A nanobody against a DUF4176 domain-containing protein from Eubacteriales

Target sequence: MVMNKKIEQLLPIGTVVRIKGAKKRIMIHGIMIKIGDTNYDYAGVLYPEGLLGTESQIAFQAEDIDKIDFIGFIDAERQAFIAEQVIKQESEESNE

Starting nanobody (VHH) sequence: EVQLVESGGGLVQAGGSLRLSCVASGITSSDSVLAWYRQPPGNERDWVATIHLERKQYADSVKGRFTVSRDNAKNTLYLQMNSLEPEDTATYYCWDWDHRIWGQGTLVTVSS

Computed backbone of the complex, before any changes:
């Protein structure tokens, strides 16, 4: 069985990345973000500043990532959350 | 274009050891984040281990028994599996977090 590759492929929160064309690095603090009618793979804040205000958050896609400088924490709790999201997505796709 | 090819799978008795290899070809970097996953027969793909530079992370189910490592000169990721148990039976995949690409997998069967 092929699992949902996109959700399973998401980086853990706490990951620090470089985005194509950007000078500052971004720390991922959210995944599967919807802004208006647009879905984004990630949301993050500038590294090292963090969340300075609501407008300091940046949404982006996995394809925008140029390099991973630090991958975030992965443990059983995180993996259980991801597995739950894959199941939810598969259920929603079956009902469409 | 990056490609990942796993090898080293096979049949082994419980308590035995096996070393898997994953050779990367194409443009790769010594600081890429690489990982091993496994998919038991009829089940979901489970995370096993991740390596980035000298930092290694392991699933609780394999900690102390499995060791991930890499040889940057050979562009090869390894998984040393010791004290194998029947529940370790799975197809093992390597994964490149940077390029978001899977290998084709190598089957490990642990018999009791």

The site on this DUF4176 protein centres on a strand, Asp66 to Phe70, and the largely hydrophobic loop that follows, Ile71 to Ile74. Target residues Glu8 to Leu11, Ala62, Glu63, Ile65, Ala76 and Gln79 surround it. Numbering runs sequentially along each chain and follows no antibody scheme.

In the starting nanobody, Val33 of CDR1, Thr50 of CDR2 and Trp97 of CDR3 converge on target Ile71. Framework Trp47 lies against target Ile74 and Gln79, and Asp31 forms a salt bridge with target Lys67. All structures and binding outcomes here are computational estimates, and none has been measured. Each mutant is made from, and compared with, the best design so far, called the parent.

1. R55G removes a CDR2 side chain that rests against target Phe70. Predicted binding is reduced. Gly55 makes no lasting contact, and the cost probably comes from uncovering the aromatic ring, perhaps also from a more flexible loop.

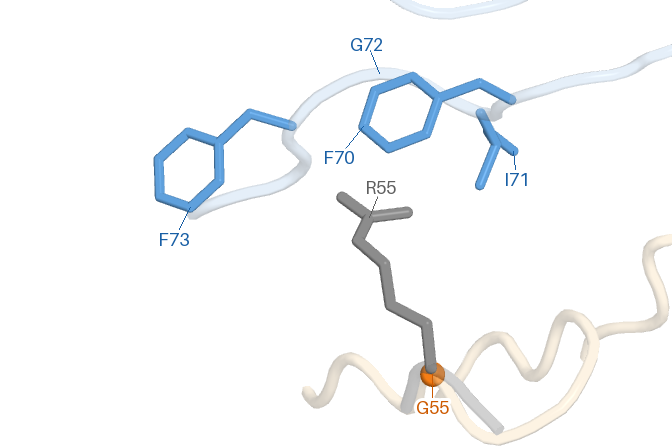
R55G, with the old side chain in gray, the new residue in orange, and target Phe70, Ile71, Gly72 and Phe73 in blue. Here and below, any dashes link polar atoms that lie close in one sampled model; a bond that most other predictions lack is treated as absent in the text.

2. T50E replaces the CDR2 threonine that touches target Ile71. The substitution is expected to hurt binding badly. Glu50 only grazes target Ile71 and Ile74, whose hydrocarbon side chains presumably cannot compensate a carboxylate for the water it loses.

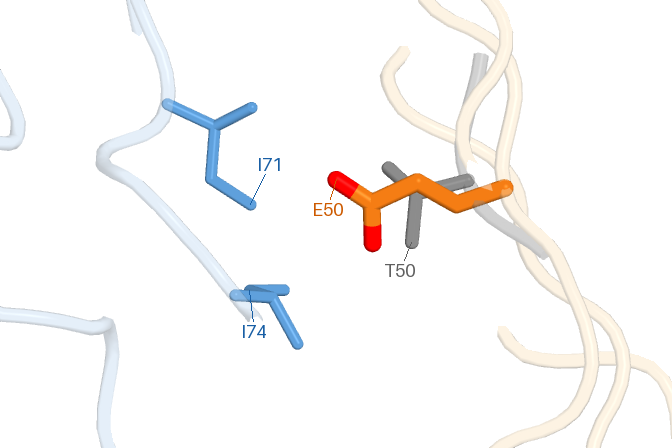
T50E beside target Ile71 and Ile74.

3. V33M lengthens the CDR1 residue that sits against target Ile68 and Ile71. Predicted binding is much weaker. The mutant cannot be placed reliably on the target, so crowding by the longer chain is only a conjecture.

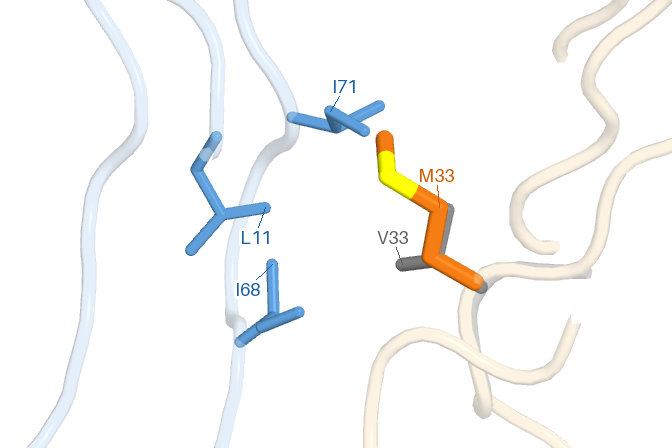
V33M laid onto the parent's pose, with target Leu11, Ile68 and Ile71.

4. Q57M exchanges a CDR2 glutamine that hydrogen-bonds to the backbone of target Gly72 and Ile74. Predicted binding is improved, and this mutant becomes the parent. Met57 lies against target Phe73 and Ile74, while binder His52 loosens its contact with target Asp69. Covering these hydrophobic residues with a flexible, nonpolar chain appears to be worth more than the lost hydrogen bonds.

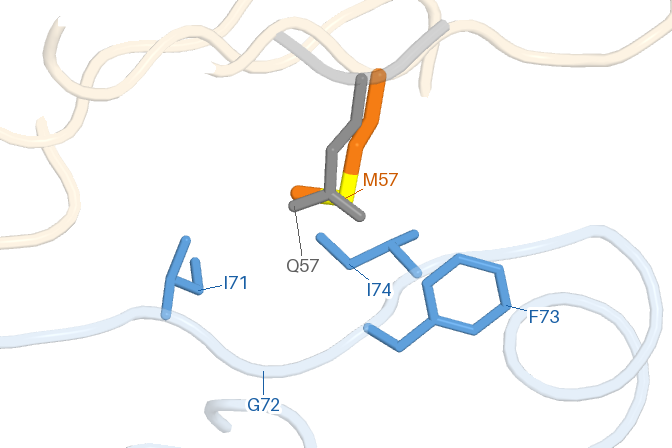
Q57M against the target loop from Ile71 to Ile74.

5. W95T shrinks a CDR3 residue whose ring leans on target Gln9. The change is predicted to diminish binding. Thr95 hydrogen-bonds to that glutamine, and binder Asp31 and Tyr37 gain hydrogen bonds to the target backbone. These seem not to repay the loss of the ring, the salt bridge to target Lys67, and packing against target Phe73 and Leu10.

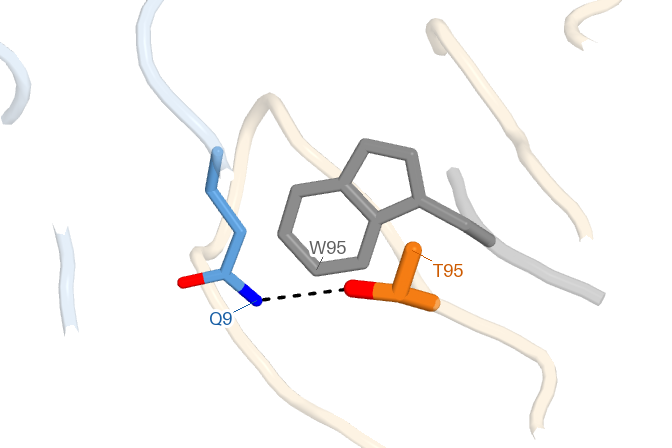
W95T next to target Gln9.

6. W97H alters the CDR3 tryptophan that spans target Gln9, Leu10, Leu11 and Ile71. Predicted binding is greatly reduced. Of those partners His97 keeps only Leu11, although binder Arg100 gains contact with target Glu63. The smaller, more polar ring probably cannot cover this broad, mostly nonpolar patch.

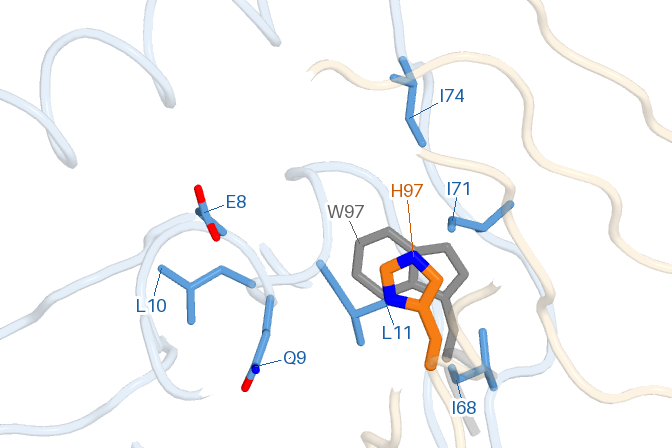
W97H with target Glu8 to Leu11, Ile68, Ile71 and Ile74.

7. D98S trims a CDR3 aspartate that lies against target Ile68. Predicted binding is essentially unchanged, and the parent is retained. Ser98 hardly reaches the isoleucine, and binder His52 regains its contact with target Asp69. The aspartate's charge apparently contributes little.

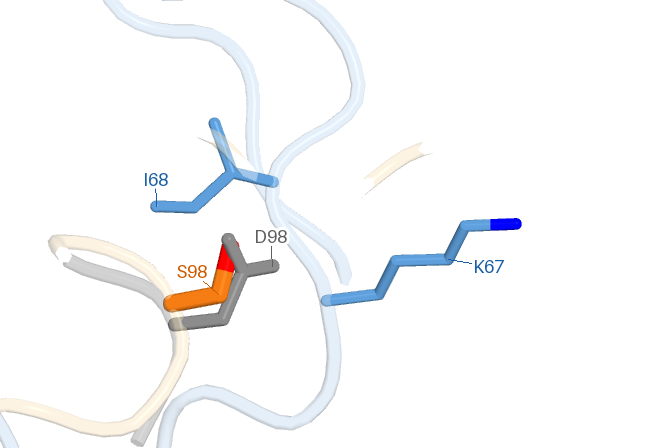
D98S near target Lys67 and Ile68.

8. V33L adds one carbon to the side chain that meets target Ile68 and Ile71. The mutant is predicted to bind far more weakly. Leu33 touches the same isoleucines, but binder Met57 leaves target Phe73 as His52 returns to target Asp69. Together with V33M, this suggests a space too tight for a larger residue, however hydrophobic.

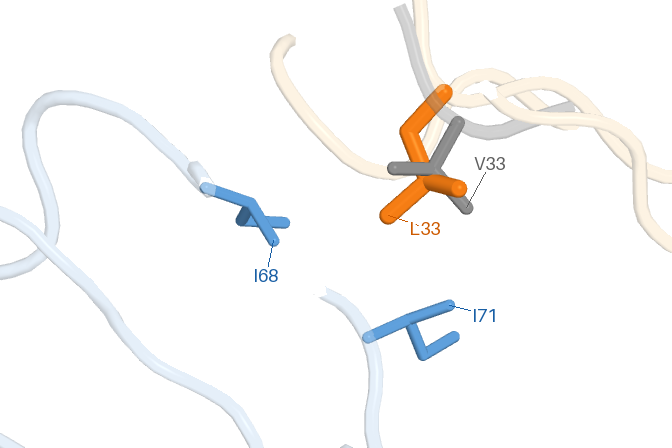
V33L against target Ile68 and Ile71.

9. W97F and R100F are made together in CDR3, where Trp97 covers target Gln9 to Leu11 and Ile71, and Arg100 touches target Ala62. The pair is predicted to diminish binding sharply. No dependable model of the complex emerges. Loss of the large indole ring is a plausible cause, given W97H, but the two substitutions cannot be separated.

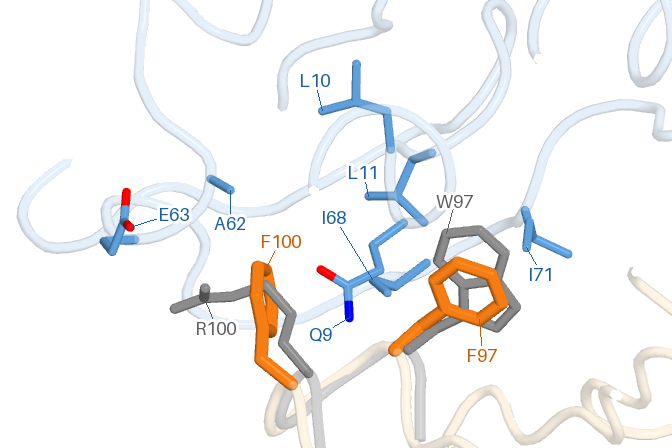
W97F and R100F with target Gln9 to Leu11, Ala62, Glu63, Ile68 and Ile71.

10. R55N and M57R both change CDR2. In the parent, Arg55 rests on target Phe70 and hydrogen-bonds to the backbone of target Ile71, while Met57 covers target Phe73 and Ile74. Predicted binding is much reduced. Asn55 finds no stable partner, and Arg57 touches target Ile71 and bonds to the backbone there and at Gly72. The new polar contacts probably fail to replace packing against the phenylalanines.

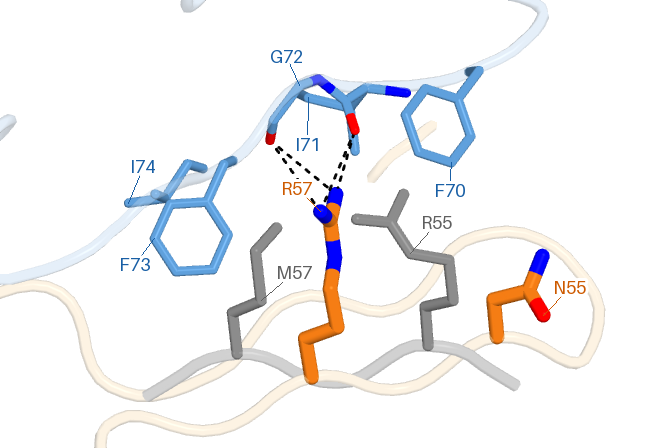
R55N and M57R along target Phe70 to Ile74.

11. D31Y replaces the CDR1 aspartate that pairs with target Lys67. This is expected to hurt binding. Tyr31 merely brushes the lysine, and a neutral ring is likely a poor substitute for a complementary charge.

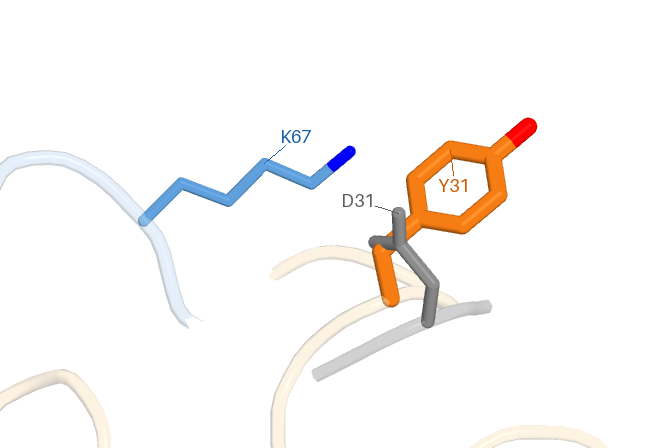
D31Y beside target Lys67.

12. H52Q and R55Q put two glutamines in CDR2. His52 only skims target Ile68 to Ile71, whereas Arg55 engages target Phe70 and the Ile71 backbone. Predicted binding is far weaker. The nanobody shifts, with Gln52 bonding to the backbone of target Ile71, Gly72 and Ile74 and Gln55 scarcely reaching target Phe73. A salt bridge forms to target Glu8, but the one to Lys67 breaks. Losing Arg55 may permit the slide, though neither substitution is tested alone.

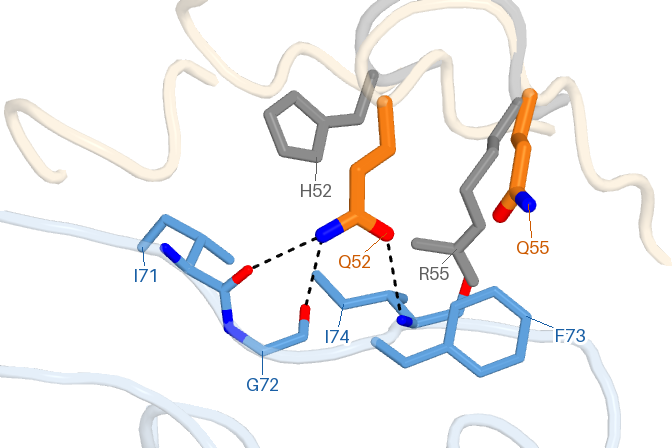
H52Q and R55Q with target Ile71 to Ile74, the parent laid onto the new pose.

13. K56I and M57Y change a CDR2 lysine with no persistent target contact and the methionine on target Phe73 and Ile74. The mutant has weaker predicted binding. Ile56 remains unengaged and Tyr57 keeps the methionine's partners, but binder Arg55 loses its hydrogen bond to target Ile71. Either the rigid ring or the branched neighbour could be disturbing the loop.

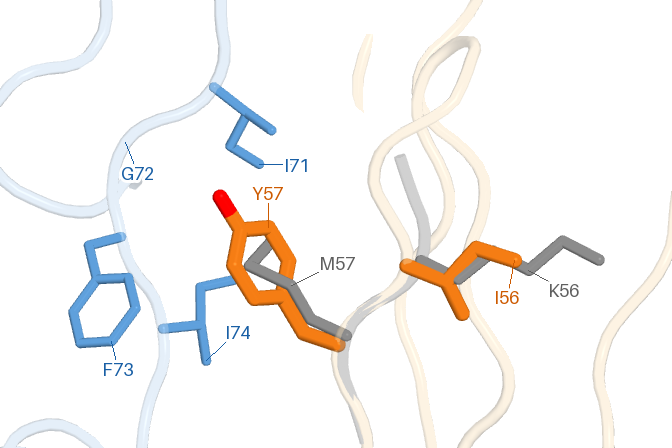
K56I and M57Y near target Ile71 to Ile74.

14. V33P and H52Q alter the valine on target Ile68 and Ile71 and the histidine loosely facing target Ile68 to Ile71. Together they are predicted to boost binding, and both pass into the parent. Pro33 keeps the valine's partners. Gln52 hydrogen-bonds to the backbone of target Ile68, Asp69 and Ile71 and presses against Phe70 and Ile71. Binder Ser29 and Asp98 gain hydrogen bonds to target Lys67 and Ile68, respectively, while Trp97 leaves target Gln9 and Leu10. An amide both donates and accepts hydrogen bonds, which suits exposed backbone, and compact proline may help seat it, but the credit belongs to the pair.

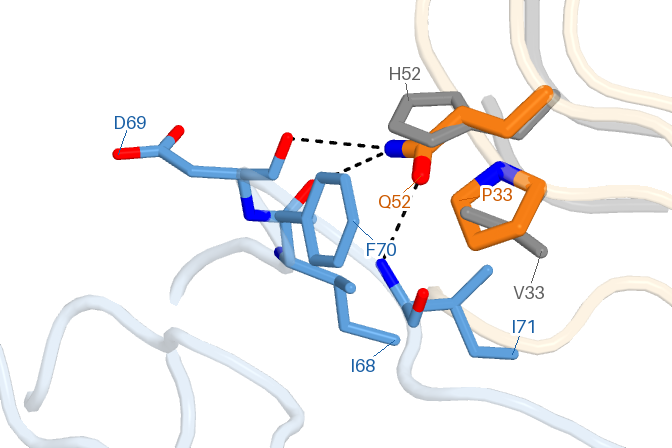
V33P and H52Q with target Ile68 to Ile71.

15. P33V and M57Q restore two starting residues, removing the proline on target Ile68 and Ile71 and the methionine on target Phe73 and Ile74. Predicted binding is sharply reduced. Val33 meets the same isoleucines, and Gln57 bonds to the target loop's backbone and touches Ile74 but not Phe73. Binder Gln52 loses its packing against target Ile71, and the hydrogen bonds from Ser29 and Asp98 disappear. Gln52 therefore seems to need support from Pro33, Met57 or both.

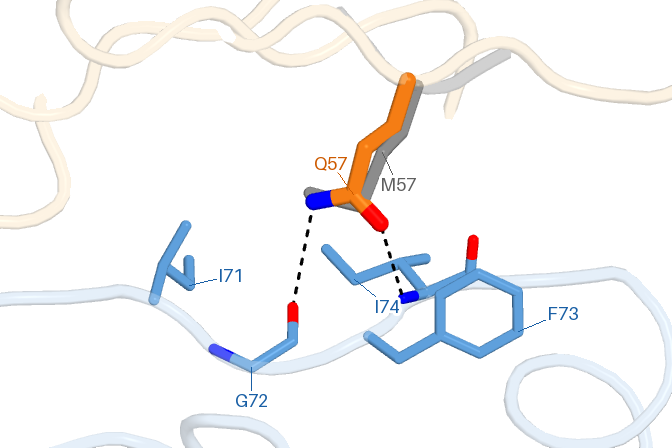
M57Q beside target Ile71 to Ile74.

16. D98L replaces the CDR3 aspartate that now both touches target Ile68 and bonds to its backbone. Predicted binding is stronger, making this mutant the parent. Leu98 reaches across target Ile65, Lys67 and Ile68. Burying the isoleucines, and perhaps the lysine's hydrocarbon stem, probably outweighs the hydrogen bonds lost from binder Asp98 and Ser29. A position that is indifferent to serine can thus still offer a gain.

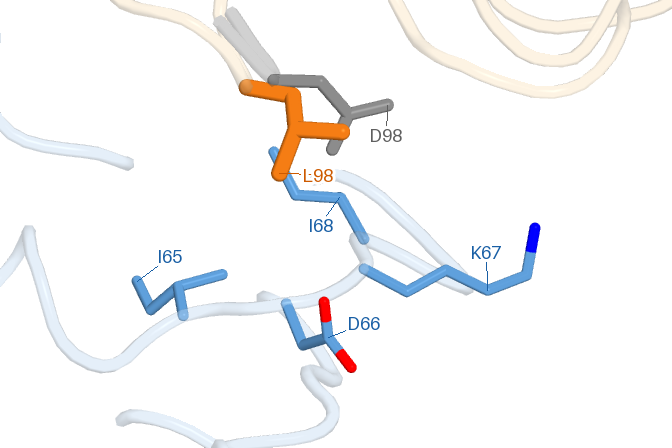
D98L against target Ile65 to Ile68.

17. R55S and L98F exchange the arginine at target Phe70 and Ile71 and the leucine on target Ile65, Lys67 and Ile68. The combination is expected to hurt binding severely. Ser55 holds no contact, and Phe98 meets target Ile71 instead. The nanobody moves, drawing Gln52 toward target Gly72 and Ile74 and breaking the salt bridge to target Lys67. The resemblance to mutant 12 suggests that Arg55 holds the alignment, although the bulkier Phe98 may share the blame.

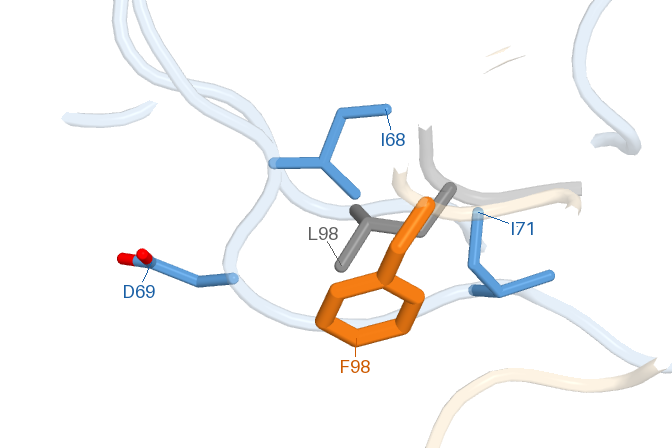
L98F with target Ile68, Asp69 and Ile71, the parent laid onto the new pose.

18. Q52T and L98A shorten the glutamine bonded to the backbone of target Ile68, Asp69 and Ile71 and the leucine covering target Ile65, Lys67 and Ile68. Predicted binding is greatly reduced. The mutant's placement is too uncertain for contacts to explain the result, though both side chains may simply fall short of their partners.

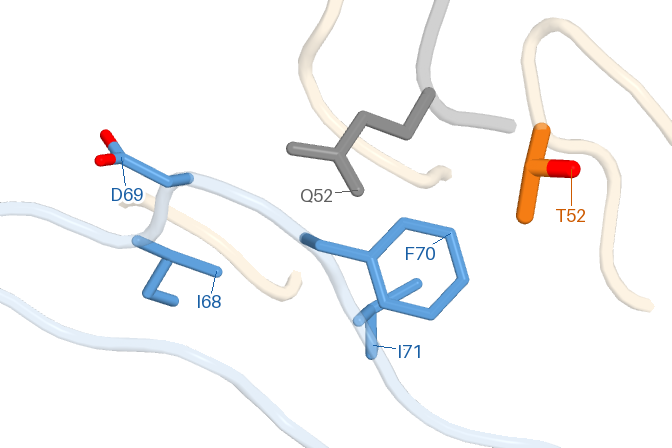
Q52T near target Ile68 to Ile71.

The best design overall is mutant 16, which carries V33P, H52Q, Q57M and D98L. Its interface is modelled with confidence, and its predicted binding is far stronger than that of the starting nanobody.

Final sequence: EVQLVESGGGLVQAGGSLRLSCVASGITSSDSPLAWYRQPPGNERDWVATIQLERKMYADSVKGRFTVSRDNAKNTLYLQMNSLEPEDTATYYCWDWLHRIWGQGTLVTVSS

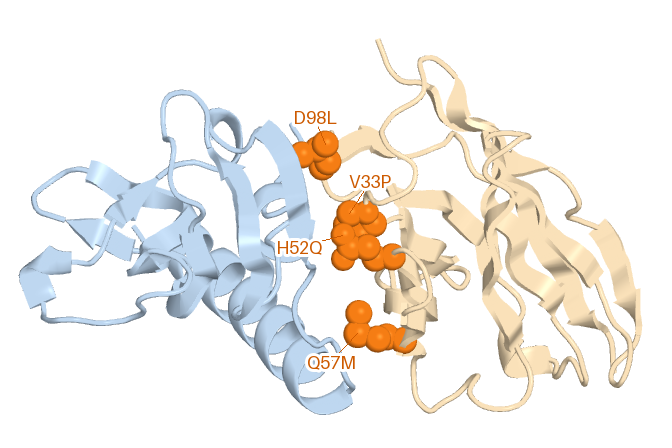
The whole final complex, with the target in pale blue, the nanobody in pale orange, and side chains that differ from the start as orange spheres.

The predictions favor a binder that covers this target's hydrophobic side chains while hydrogen-bonding to the backbone from Ile68 to Ile71. On the nanobody, that means compact Pro33 paired with Gln52, small, uncharged Thr50 beside target Ile71 and Ile74, flexible Met57 on target Phe73 and Ile74, and aliphatic Leu98 on target Ile65, Lys67 and Ile68. Tryptophans at binder positions 47, 95 and 97 supply broad packing surfaces, although Trp47 is never varied. The favored charges have specific partners: Asp31 pairs with target Lys67, and Arg55 engages target Phe70 and the Ile71 backbone.

The same predictions disfavor larger side chains at binder position 33, glutamate at 50, smaller residues at 95 or 97, and tyrosine in place of Asp31. Every mutant lacking Arg55 also has weaker predicted binding. New hydrogen bonds are expected to help when the surrounding packing is largely preserved, and to be a poor trade when they displace it.